# Mutations in a minibinder against a YhcH/YjgK/YiaL family protein

The target was a YhcH/YjgK/YiaL family protein from Synergistota.

Target sequence: MIYDTIDNFIKELPKFLPRAAELSAFLAAAREKSFDELEGADFSPLDLRFGEYDTKPAEEIPFEAHKRYWDLQIVVEGEELIGYAPLESLSPKTPYDEENDVAFYEGEGQELKLARGLAILLAPWEGHRPGTSAGKTPRHVRKIVVKLPWRP

Starting binder sequence: SEEEREEAEEAREARYRRLRRRVTELFRRLHELAKAGATEEELEDLVEEFNETMEEMEEVEEEAARQ

In silico complex, binder last:
């Protein structure tokens, strides 16, 4: 797991990930542009998942992990907490859903803030719990997840 | 035997977990050095180690697929 600013991510990290040139261009745009501008632009062939939701209490959201993709998660508007844990420290809750590339888990982890200018990179074996509340009131979040193919 | 198969599977899973941890640590080190301004030449040995570790992971996955 790598958690840092977009400014630090863009330095050299894309060179070690698939779609390096396109990823670098996307990260540069994500520093400056709004969610709507990013959704309206063309970053093909990057697999970008645009999402919008209100945060929930952590007890309502399970941990999850994937097998086929790295996740690079970027909150563009609003803020959320994302829980992180090594998959080995979590207990399986659901079987792996091959169609959706996801399995759910129970456990505890480190809470990290996602807001504009911050990003988190998650490997397939890394558990995460996105979209939780930092305070008492649900927050509206607009987020982009970059799905990058797992190389092995 | 069934015991031999279970032992081999456990060993393979343990090796895969070690390799995943190593990949994660090497990737973090690559990021920290790059953030500090390291050049491609300064990263070369670490990149080679990362690629070797990725190749080992591919071998483990291929072995599992053959069994």
């Amino acid at each position: 797991m790598i958690y840092d600013t977009i400014d630090n991510f863009i330095k050299e990290l894309p060179k070690f990930l698939p779609r390096a040139a396109e990823l670098s261009a996307f990260l540069a745009a994500a520093r400056e542009k709004s969610f709507d501008e990013l959704e309206g632009a063309d970053f093909s062939p990057l697999d970008l998942r645009f999402g919008e939701y209100d945060t929930k209490p952590a007890e309502e959201i399970p941990f999850e992990a994937h097998k086929r993709y790295w996740d690079l998660q970027i909150v563009v508007e609003g803020e959320e907490l994302i829980g992180y844990a090594p998959l080995e420290s979590l207990s399986p809750k659901t079987p792996y859903d091959e169609e959706n590339d996801v399995a759910f888990y129970e456990g505890e982890g480190q809470e990290l803030k996602l807001a504009r200018g911050l990003a988190i990179l998650l490997a397939p074996w890394e558990g995460h719990r996105p979209g939780t509340s930092a305070g008492k009131t649900p927050r509206h979040v607009r987020k982009i997840v970059v799905k990058l193919p797992w190389r092995p | 035997s069934e015991e031999e198969r279970e032992e081999a599977e456990e060993a393979r899973e343990a090796r895969y977990r070690r390799l995943r941890r190593r990949v994660t640590e090497l990737f973090r080190r690559l990021h920290e050095l790059a953030k500090a301004g390291a050049t491609e030449e300064e990263l070369e040995d670490l990149v080679e180690e990362f690629n070797e570790t990725m190749e080992e992971m591919e071998e483990v996955e291929e072995e599992a697929a053959r069994q």

All structures and effects were computed predictions, and nothing was measured in a laboratory.

## The target's N-terminal face and C-terminal tail

The first variant, A34->V + K35->Q in binder helix 1, left predicted binding about the same, and the starting design remained the parent sequence. V34 kept the contact with target E12 and added K11. Q35 exchanged a salt bridge to target D4 for hydrogen bonds to target K11 and the N8 backbone, which may have compensated.

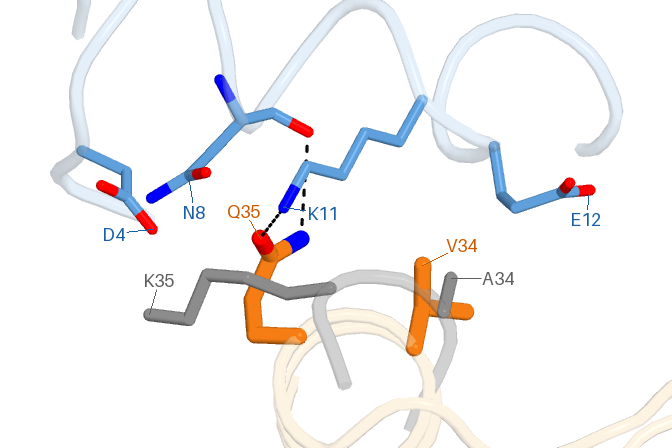
A34->V + K35->Q near target D4, N8, K11 and E12, with old side chains gray, new ones orange and target residues blue. Here and below, any dashes link polar atoms that lie close in one sampled model; the text follows the consensus of the predictions, so the two can differ.

H31->E gave a far poorer predicted binder. The histidine had rested against target I2, N8 and L13 and hydrogen-bonded to D4, whereas the variant could not be placed reliably. A carboxylate was probably ill suited to a partly nonpolar site beside an aspartate.

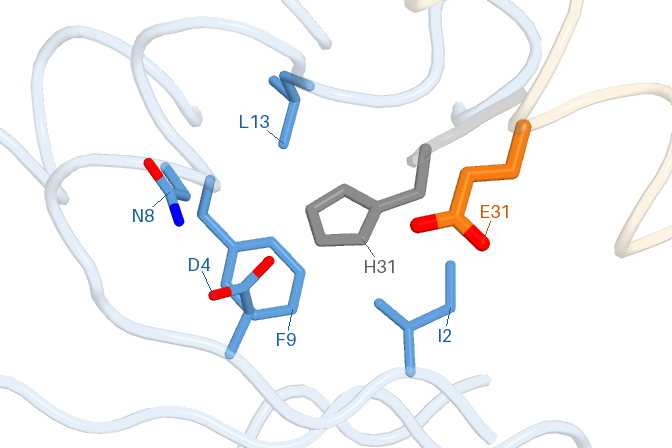
H31->E with target I2, D4, N8, F9 and L13.

N51->Q, in binder helix 2, made no appreciable difference. The asparagine only grazed target R151 and the glutamine had no consistent partner, so little appeared to be at stake.

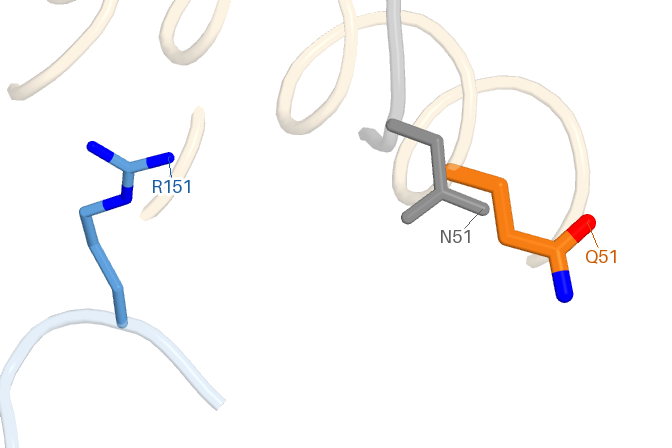
N51->Q beside target R151.

With K35->F, the design became a much poorer predicted binder, and its position on the target was uncertain. The lysine had paired with target D4 and lain against N8. Phenylalanine offers neither that charge nor the hydrogen bonds of glutamine, a likely handicap at this polar edge.

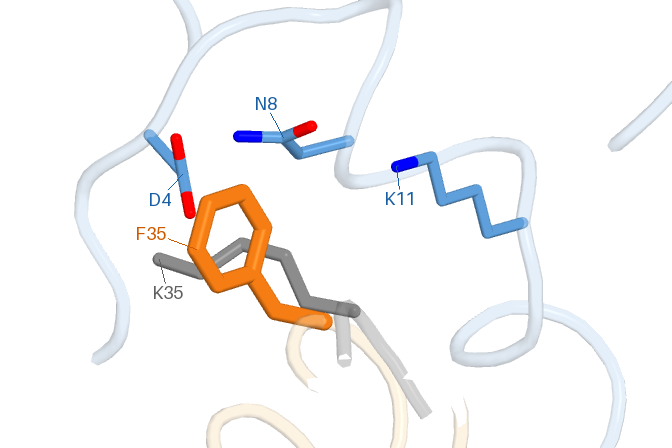
K35->F near target D4, N8 and K11.

H31->F produced a better predicted binder and became the parent sequence. The new ring lost the hydrogen bond to target D4 but still touched I2, D4 and L13, and it reached F9 and E12 in place of N8. Nearby, binder A34 gained contact with target F16. Aromatic packing appeared to be worth more here than the hydrogen bond.

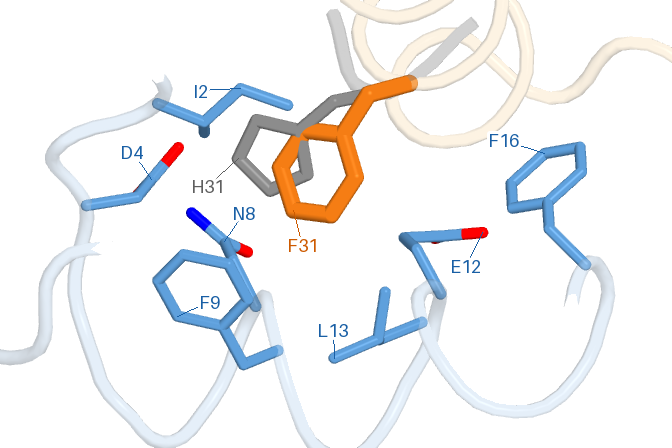
H31->F among target I2, D4, F9, E12 and L13.

R21->E + E58->V was neither a better nor a poorer predicted binder and was not kept. Binder E21 brought a negative charge near target E88, which lost its salt bridge with binder R20. In helix 2, V58 gave up a salt bridge to target R151 and only brushed R151 and P152. Neither ion pair therefore seemed essential.

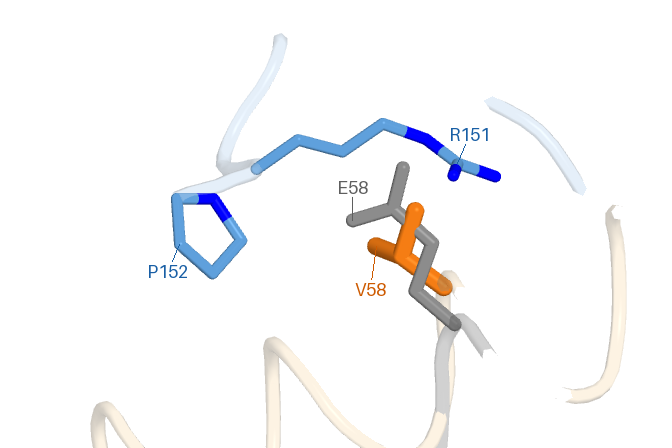
E58->V beside target R151 and P152.

F31->N made the design a far poorer predicted binder. No dependable arrangement of the complex emerged, plausibly because a small polar amide could not cover target I2, F9 and L13 as the ring had.

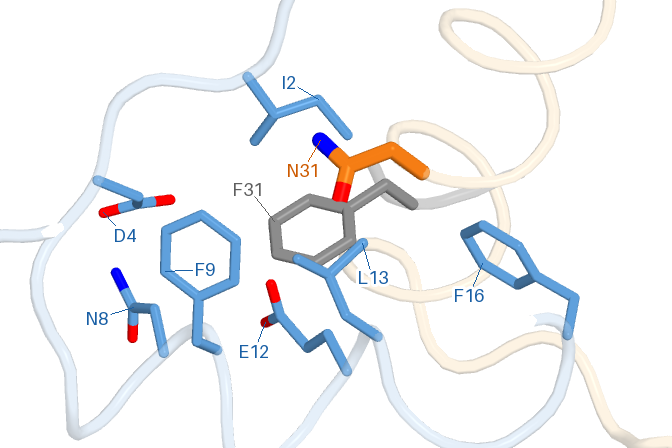
F31->N with target I2, F9, L13 and their neighbors.

## The target's W125 loop and the interface rim

T24->Y, in helix 1, resulted in a much poorer predicted binder. Threonine had hydrogen-bonded to target W125, while tyrosine lay against A123, W125 and E126 without that bond. Binder A34 and L43 also lost contact with target F16, suggesting that the bulky ring disturbed the seating of the helices.

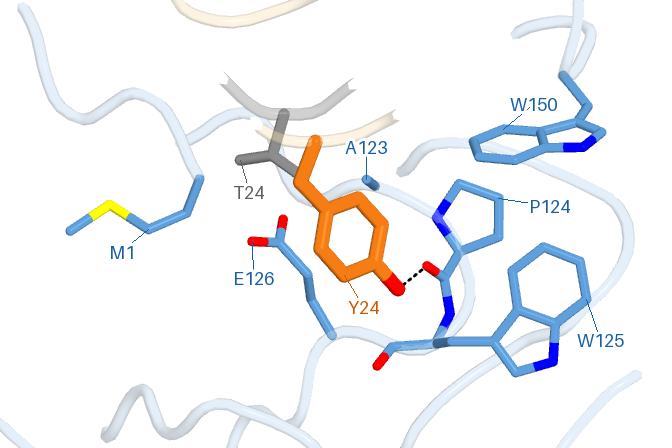
T24->Y near target A123, P124, W125 and E126.

After E58->K, predicted binding was essentially unchanged. The lysine hydrogen-bonded to the backbone of target P152 instead of pairing with R151. Tolerance of a charge reversal again suggested that this salt bridge contributed little.

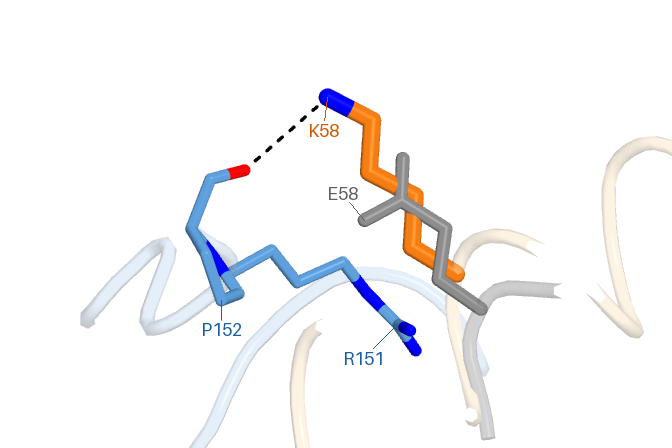
E58->K beside target R151 and P152.

The K35->H variant was a far poorer predicted binder. Histidine kept the contact with target E12 but lost N8 and the salt bridge to D4, and binder F31 also parted from target D4. Being shorter and mostly uncharged, histidine probably could not stand in for the lysine amine.

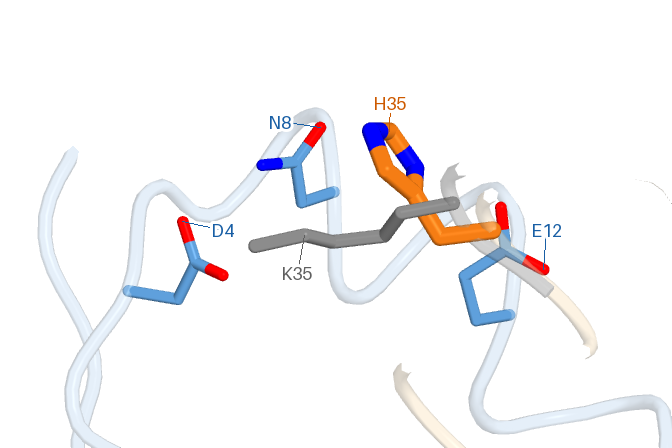
K35->H with target D4, N8 and E12.

R20->Q, in helix 1, yielded a better predicted binder and joined F31 in the parent sequence. The salt bridge to target E88 disappeared, but Q20 stayed against target W125 and formed a hydrogen bond to it through its own backbone. A closer fit to the tryptophan may have outweighed the ion pair.

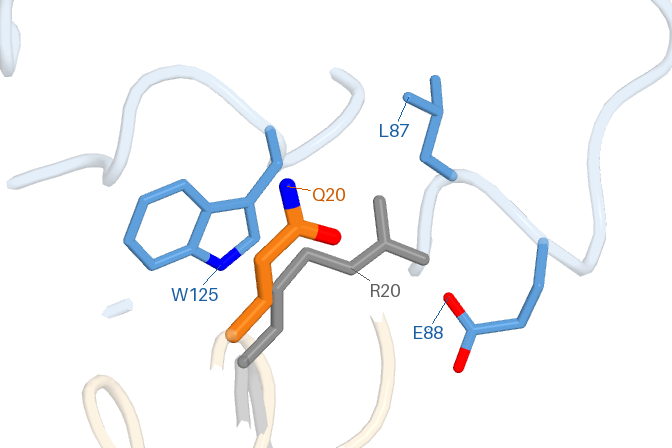
R20->Q near target L87, E88 and W125.

M54->L, in helix 2, was on a par with the parent sequence. Both side chains leaned on target W150, which apparently accepted either nonpolar partner.

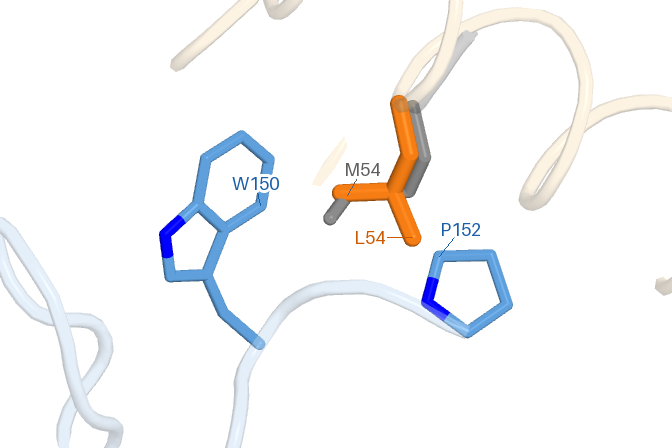
M54->L beside target W150 and P152.

K35->S + E61->T gave a poorer predicted binder. Serine hydrogen-bonded to target N8 but lost the D4 salt bridge and the E12 contact. Binder position 61 had no persistent partner before or after, making position 35 the likelier cause, although the mutations were not tested separately.

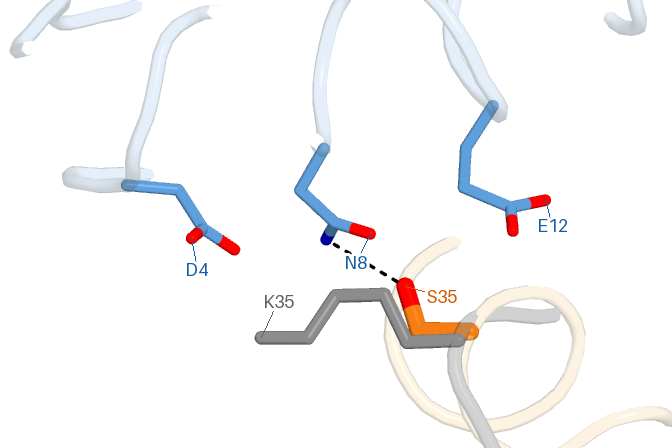
K35->S with target D4, N8 and E12.

## The hydrophobic center and its surroundings

F27->V + E58->V made a better predicted binder, and both mutations entered the parent sequence. In helix 1, V27 kept target I2 and F16, gave up L13, L121 and W150, and gained W70. Binder V58 lay against target W150 as well as R151, binder F31 reached target F16, and binder F50 met target L17 and W70. The smaller residue at 27 may have let its neighbors settle closer. E58->V had been neutral alongside R21->E, but in a different parent sequence, so neither mutation could be credited alone.

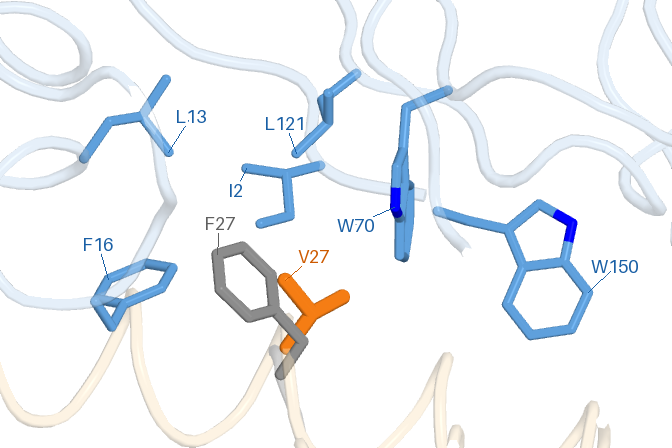
F27->V among target I2, L13, F16, W70, L121 and W150.

T24->A led to a poorer predicted binder. Alanine touched target W70 but could not keep the hydrogen bond to W125, and binder Q20 rearranged its contacts with that tryptophan. Together with the tyrosine result, this pointed to a need for a small side chain able to hydrogen-bond.

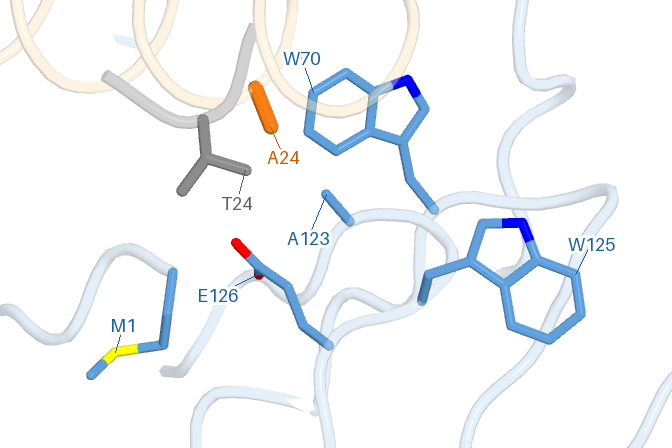
T24->A near target W70, A123, W125 and E126.

Y16->N, in helix 1, was a poorer predicted binder than the parent sequence. Tyrosine had only skimmed target W150, and asparagine made no lasting contact. The salt bridge that binder E61 by then formed with target R151 was also lost, but these small changes did not clearly explain the result.

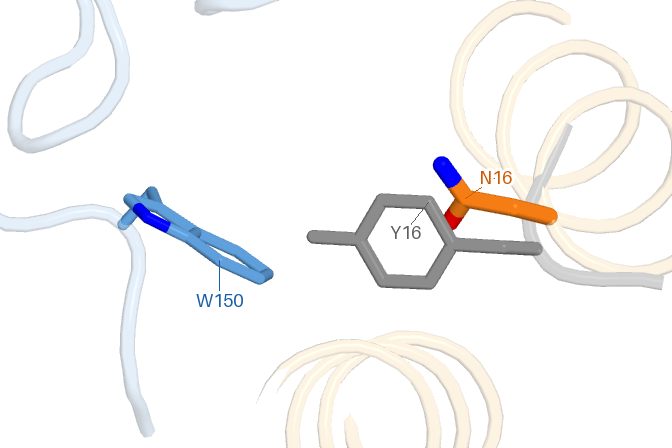
Y16->N beside target W150.

E55->Y, in helix 2, had no evident effect on predicted binding and was not retained. Both residues touched the target's terminal P152, and the larger ring found no additional partner.

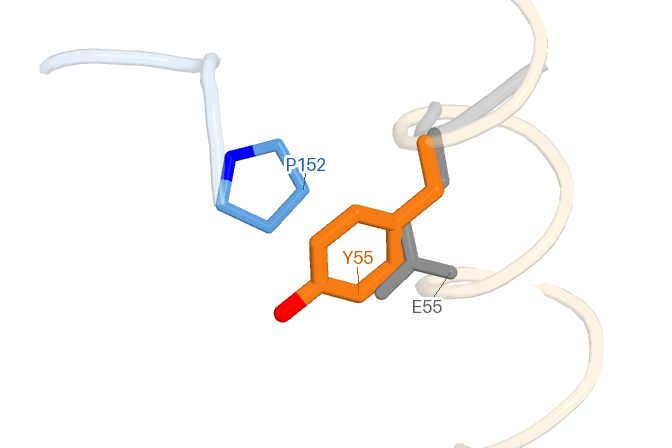
E55->Y beside target P152.

F31->I + E55->D produced a far poorer predicted binder, whose placement could not be trusted. Binder F31 had spanned target I2, D4, N8, F9, E12, L13 and F16, whereas E55 touched only P152. Replacing the flat ring with a branched side chain was the more probable cause, given the earlier tolerance at 55, but the pair did not isolate it.

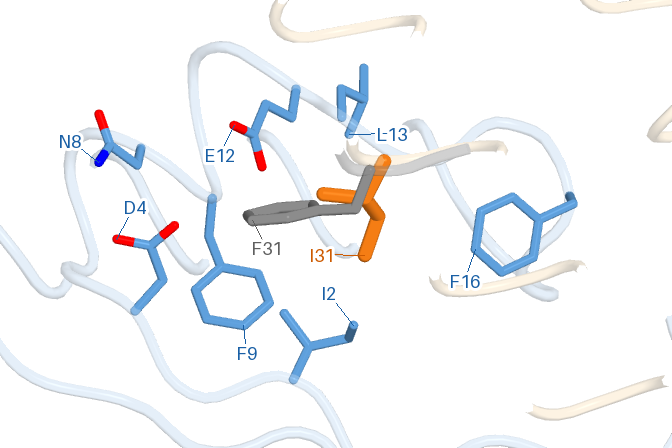
F31->I with target I2, F9, L13, F16 and their neighbors.

With V27->E, the design was a poorer predicted binder. Glutamate still reached target I2, F16 and W70, but it placed a charge among these nonpolar residues and near the acidic E126, both probably unfavorable. Binder F50 also lost contact with target L17.

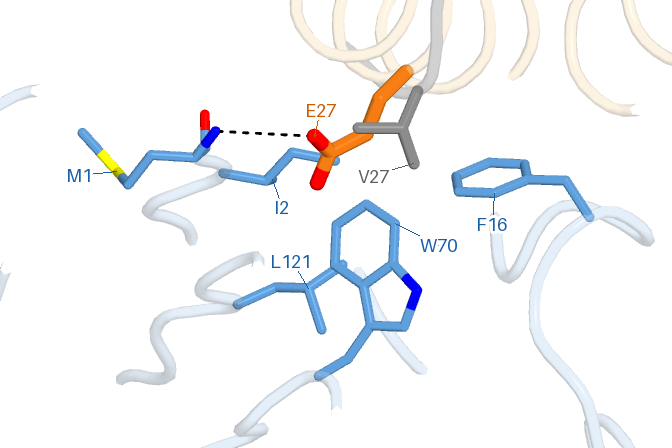
V27->E among target M1, I2, F16, W70 and L121.

## The whole interface

The best design carried R20->Q + F27->V + H31->F + E58->V. It was a far better predicted binder than the starting design, and its interface was modelled with confidence.

Final binder sequence: SEEEREEAEEAREARYRRLQRRVTELVRRLFELAKAGATEEELEDLVEEFNETMEEMVEVEEEAARQ

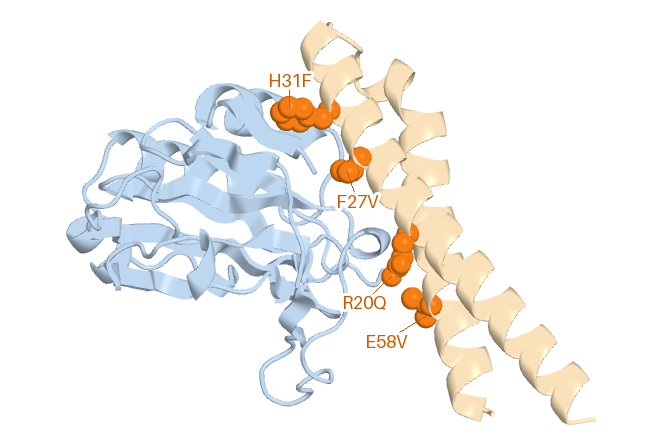
The final complex, with the target pale blue, the binder pale orange and side chains that differ from the start as orange spheres.

The predictions favored a nonpolar center flanked by specific polar contacts, with the most sensitive positions on binder helix 1. Position 31 did best with phenylalanine against target I2, F9, L13 and F16. Position 27 suited valine, at least together with V58 against target W150. At target W125, the preferred binder residues were a small, hydrogen-bonding threonine at 24 and glutamine rather than arginine at 20. Position 35 favored a long polar side chain, with lysine pairing to target D4 and only glutamine, tested alongside V34, matching it. Binder Y16 was worth keeping, for unclear reasons.

On helix 2, binder F50, M54, M57 and V58 together covered target L17, W70, W125 and W150, although positions 51, 54, 55 and 58 each tolerated substitution. The predictions disfavored acidic residues at binder positions 27 and 31, nonaromatic residues at 31, bulk or loss of the hydroxyl at 24, and rings or, less certainly, a short side chain at 35.